# Nanobody substitutions against a YbjN domain-containing protein

Target, the YbjN domain-containing protein from Thermoleophilaceae bacterium: MAAVDLVHDYISALPGESRRLAHTEWGVTVPADQAEGWPLDIGLRIHEGLLRVQAFAASADEAFDPWLLLHWNRQTRMARFSCTRDRDIWVQADLPVTQLDEERIDALLGLVAEGAGVVRRFRAAAHEHSA

Starting nanobody binder, numbered sequentially along its chain: QVQLQESGGGLVQPGGSLRLSCAASGFTSSPLGARWYRQAPGEEREFVAFISVGDGYTNYADSVKGRFTISRDNGKNTLYLQMNSLKPEDTAVYFCVAVDPFGRESWGQGTQVTVSS

All structures and outcomes here are computed predictions, and none is a measurement.

## Candidate 1: Y57L+D100I

Binder Y57, in CDR2, lies against target D61, R123 and H127, while D100 in CDR3 grazes target W90. The pair is predicted to be strongly deleterious. No reliable binding pose emerges. Leucine may cover the target patch less well than a flat ring, but its effect cannot be separated from that of D100I.

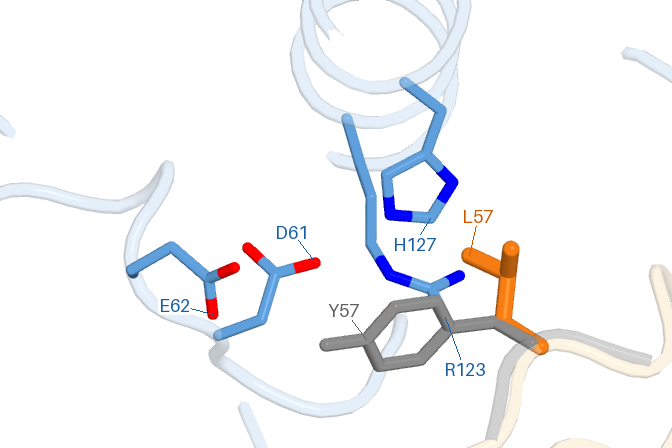
Y57L overlaid on the earlier pose, with the old side chain gray, the new one orange and target D61, R123 and H127 blue. Throughout, dashed lines are the polar contacts of just the one model drawn; some don't hold up in repeat predictions, and the text doesn't count them.

## Candidate 2: S52A+Y57R

Binder S52 lightly touches target W38 and R123, and Y57 covers target D61, R123 and H127. The prediction is deleterious, with no dependable placement of the binder. Arginine would bring positive charge close to target R123, a possible source of repulsion, while alanine removes a hydroxyl.

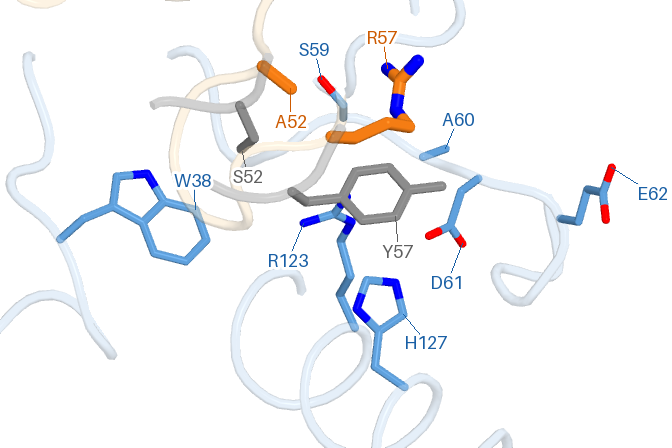
Y57R and S52A beside target W38, S59, D61, R123 and H127.

## Candidate 3: S52H+D55Y+G103A

Binder D55 forms a salt bridge with target R123, which S52 also brushes, and G103 skims target Q54 and W90. Together these substitutions are predicted to be strongly deleterious. The pose is uncertain. All three residues grow and a charge pair is removed, so crowding or lost attraction could contribute.

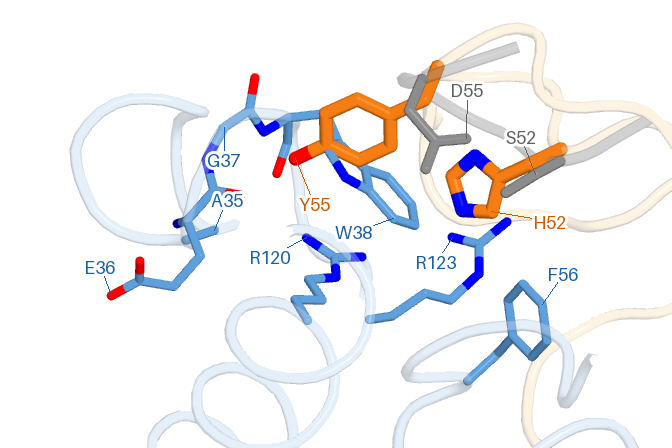
D55Y and S52H overlaid on the earlier pose, near target W38, F56 and R123.

## Candidate 4: S30W+L32F+D55G

In the binder's CDR1, S30 just reaches target D41 and L32 rests on target F56; D55 pairs with target R123. A strongly deleterious effect is predicted, and the complex has no trustworthy pose. The added rings may overfill the space beside CDR1, though glycine could also loosen CDR2.

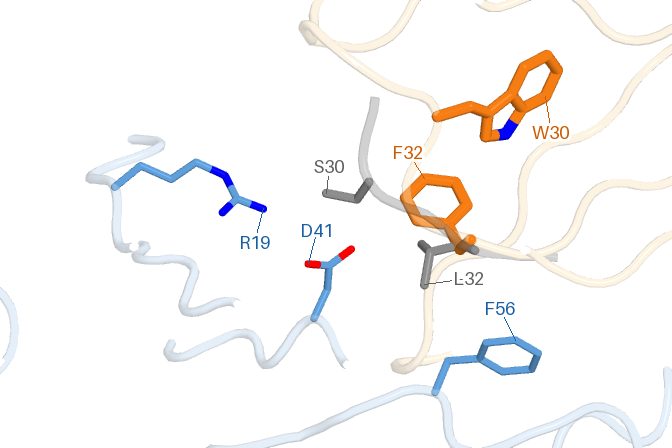
L32F and S30W overlaid on the earlier pose, near target R19, D41 and F56.

## Candidate 5: R35Q+D100T

Binder R35 lies against target D86 and forms a salt bridge with target D88, while D100 has slight contact with target W90. This candidate is predicted to be strongly deleterious. Its contacts cannot be assigned reliably. Glutamine lacks the charge that complements this acidic patch, a plausible cost, although D100T may share responsibility.

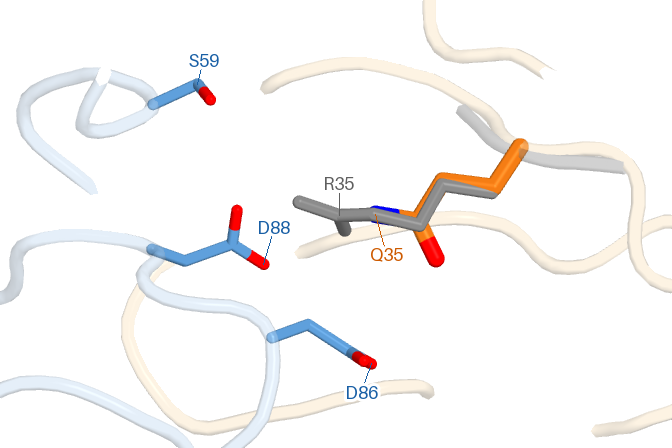
R35Q overlaid on the earlier pose, near target S59, D86 and D88.

## Candidate 6: F27I

Binder F27, in CDR1, has no persistent contact with the target. Its replacement is predicted to be neutral. Isoleucine makes no steady contact either, which probably explains the indifference. Binder P31 loses its contact with target D41 at no evident cost, and the substitution is not kept.

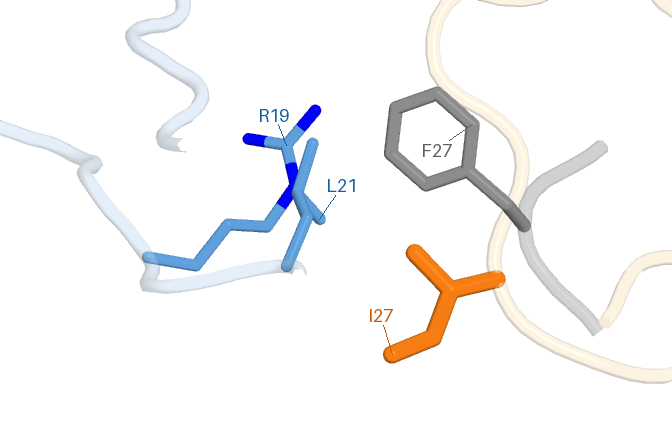
F27I with target R19 and L21.

## Candidate 7: F27K+S30L+G103T

Binder F27 has no steady partner, S30 grazes target D41, and G103 brushes target Q54 and W90. The combination is predicted to be deleterious. No convincing pose results, and the sparse original contacts do not explain why.

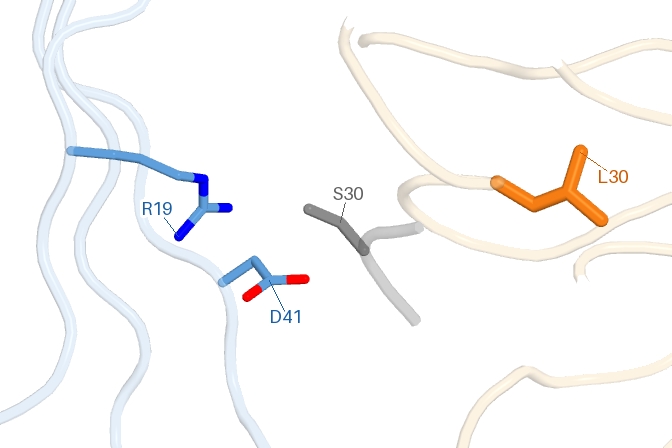
S30L overlaid on the earlier pose, near target R19 and D41.

## Candidate 8: V53E

Binder V53 sits in CDR2 without a lasting target contact. Glutamate here is predicted to be neutral, leaving the starting design as the running best.

E53 meets target W38 and F56 and makes both a salt bridge and a backbone hydrogen bond with target R123. Binder T28 gains a backbone hydrogen bond to target R19, while P31 loses target D41. The cost of stripping water from a carboxylate may offset the added interactions.

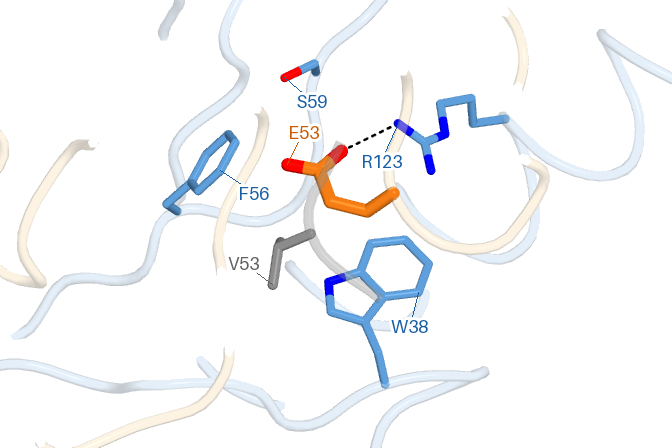
V53E among target W38, F56, S59 and R123.

## Candidate 9: P101L

Binder P101, in CDR3, makes a backbone hydrogen bond to target Q54. Leucine is predicted to be strongly beneficial, and this candidate becomes the running best.

L101 keeps that bond and settles against the target strand at D41, I42 and G43. Binder L32 gains contact with target W90, while P31 loses target D41. Leucine probably reaches surface that the compact proline ring leaves uncovered, helped by the absence of a side chain on target G43.

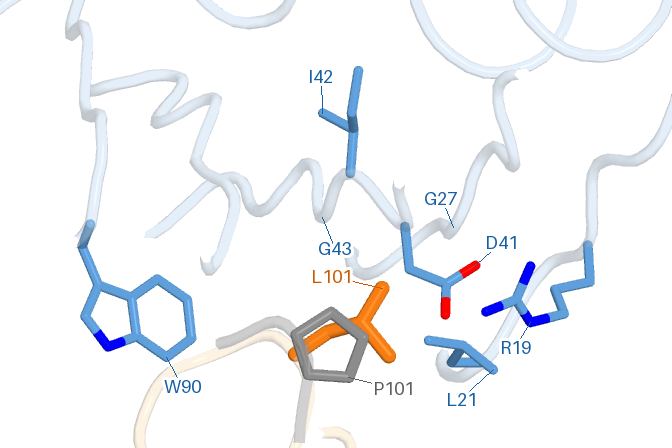
P101L beside target D41, I42, G43 and W90.

## Candidate 10: G54V+L101I

Binder G54, in CDR2, skims target W38, and L101 covers target D41, I42 and G43. Relative to the running best, the pair is predicted to be deleterious.

V54 now rests on target W38, and I101 retains leucine's partners and backbone bond, so the contacts do not explain the decline. Both new residues branch next to the backbone, and either might strain its loop.

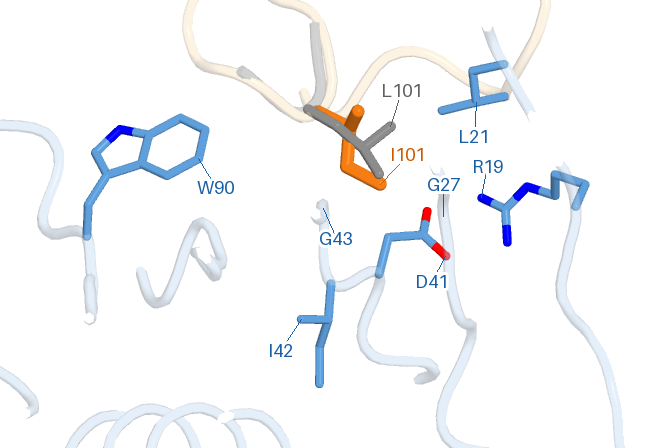
L101I beside target D41, I42 and G43.

## Candidate 11: L32V+D55L+Y57W

In the running best, L32 touches target D41, F56 and W90, and D55 touches target W38 while pairing with target R123. Binder Y57 covers target D61, R123 and H127. The predicted effect is strongly deleterious.

V32 loses target D41, L55 loses the salt bridge, and W57 shifts to target R120, R123 and A124. New contacts from binder S29, F50 and N59 to target L21, F56 and S59, respectively, do not compensate. The interface may be rearranging into a poorer fit, but no single substitution can be blamed.

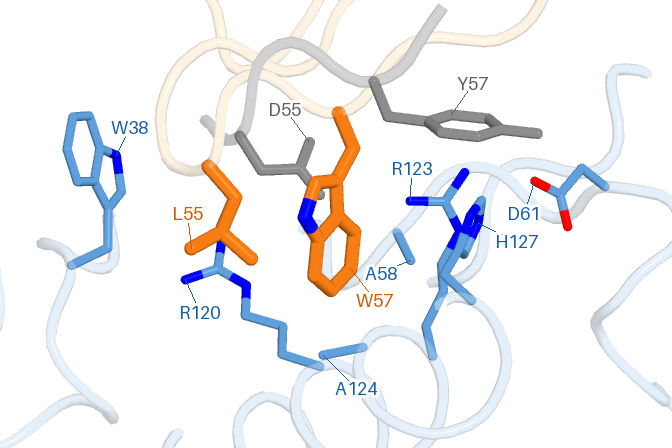
Y57W and D55L with target W38, D61, R120, R123, A124 and H127.

## Candidate 12: F50I+G103F

Binder F50, in CDR2, leans on target S59, while G103 lightly contacts target Q54 and W90. Changing both is predicted to be strongly deleterious.

I50 only grazes target S59 and D88, and F103 presses against target T84 and W90. Binder R35 gains a salt bridge to target D86 and S52 a hydrogen bond to target S59, but F102 loses its backbone bond to target Q54. One possibility is that the bulky new ring displaces CDR3.

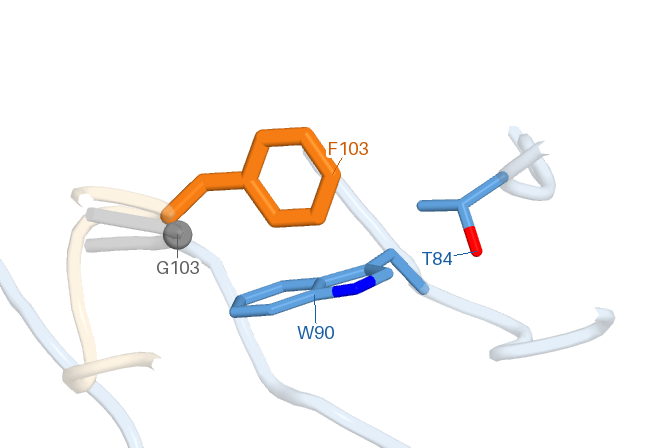
G103F next to target T84 and W90.

## Candidate 13: R35E+F50W

Binder R35 hydrogen-bonds to the backbone of target D86 and pairs with target D88; F50 contacts target S59. The substitutions are predicted to be strongly deleterious, and no credible pose is found. Glutamate would face two target aspartates, making repulsion a likely factor, though the larger tryptophan may also interfere.

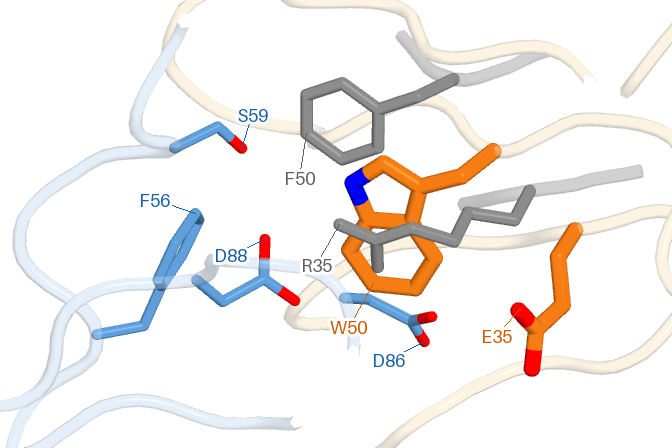
R35E and F50W with target F56, S59, D86 and D88.

## Candidate 14: G33A+Y57W

Binder G33, in CDR1, has no stable target contact, and Y57 lies across target D61, R123 and H127. This pair is predicted to be beneficial and joins P101L in the running best.

A33 just reaches target F56. W57 keeps the tyrosine's partners, unlike in candidate 11, although binder D55 loses its salt bridge to target R123. The broader ring may cover the patch better, or alanine may stiffen CDR1; neither effect is isolated.

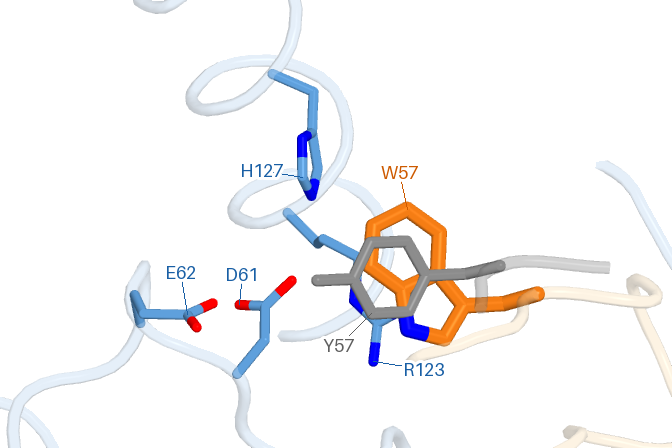
Y57W alongside target D61, E62, R123 and H127.

## Candidate 15: F50I

Binder F50 still rests against target S59. On its own, isoleucine is predicted to be neutral, and the running best stays unchanged.

I50 makes only glancing contact with target S59 and D88, while binder A33 settles onto target F56 and D55 regains its salt bridge to target R123. These shifts may balance out. The result points toward G103F as the liability in candidate 12, although the background differs.

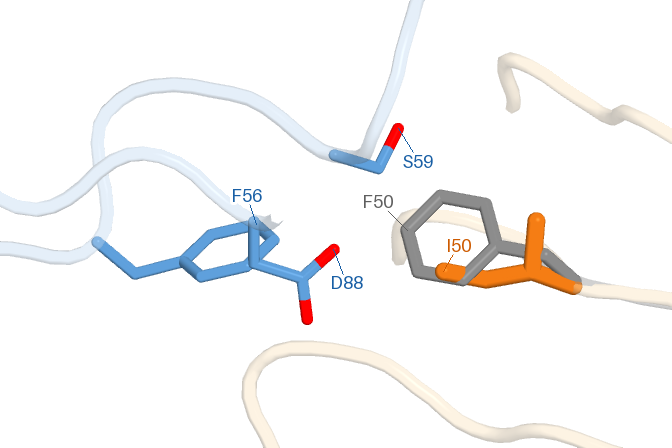
F50I near target F56, S59 and D88.

## Candidate 16: F50I+S52N+G103N

Binder F50 contacts target S59, S52 now brushes target F56, and G103 skims target Q54 and W90. The set is predicted to be beneficial, and all three substitutions are carried forward.

N52 lies against target F56 and hydrogen-bonds to target R123 and S59, including the serine's backbone. N103 touches and hydrogen-bonds to target W90, while I50 remains peripheral. Binder A33 engages target F56, W57 adds target A60, and D55 recovers its salt bridge. Meanwhile, binder L32 loses target W90 and F102 loses its backbone bond to target Q54.

Since F50I alone is neutral, the gain probably involves one or both asparagines, whose compact amides can donate and accept hydrogen bonds.

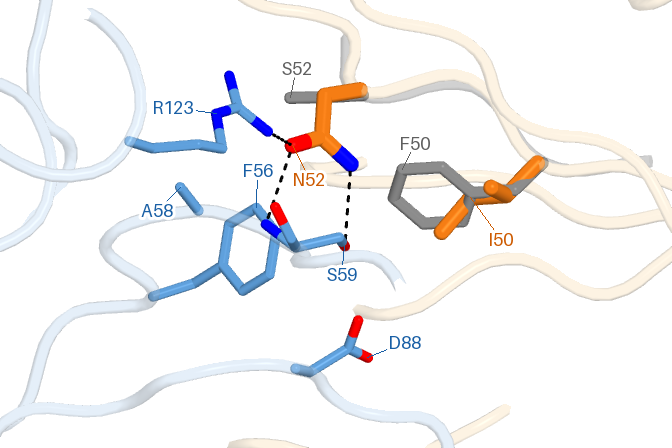
S52N and F50I among target F56, A58, S59, D88 and R123.

## The best design and what the predictions favor

Candidate 16 is the best overall. It carries G33A+F50I+S52N+Y57W+P101L+G103N, a combination predicted to be strongly beneficial relative to the start, and its interface is modelled with confidence.

Final sequence: QVQLQESGGGLVQPGGSLRLSCAASGFTSSPLAARWYRQAPGEEREFVAIINVGDGWTNYADSVKGRFTISRDNGKNTLYLQMNSLKPEDTAVYFCVAVDLFNRESWGQGTQVTVSS

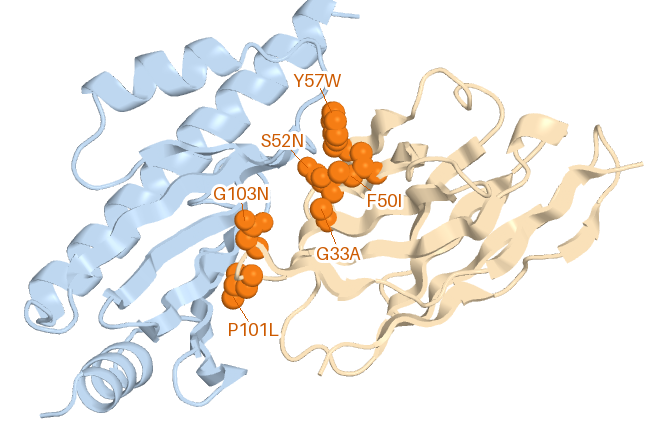
The whole final complex, with the target pale blue, the binder pale orange and side chains that differ from the start as orange spheres.

In CDR3, the predictions favor hydrophobic cover for the target's strands. The clearest evidence is for leucine at binder position 101, over target D41, I42 and G43. Binder F102 extends that cover to target L21, E25, L44 and R45, and binder R104 pairs with target E25, though neither is varied.

In CDR2, they favor an aromatic ring at binder position 57, against target D61, R123 and H127, with aspartate retained at 55 near target R123. Asparagines at binder 52 and 103 supply hydrogen bonds to target S59, R123 and W90, while binder L32 and A33 rest on target F56. These preferences come from combined substitutions, so individual contributions remain uncertain.

The target's acidic D86 and D88 appear to call for positive charge at binder position 35, supported by a hydrogen bond from binder framework residue Y37. Binder positions 27 and 50 tolerate isoleucine.

The predictions disfavor combinations that neutralize or reverse binder R35, remove the ring at 57, replace D55 or D100, or put bulky rings at 30, 32, 52 or 103. Extra contacts alone, as V53E shows, do not ensure better predicted binding.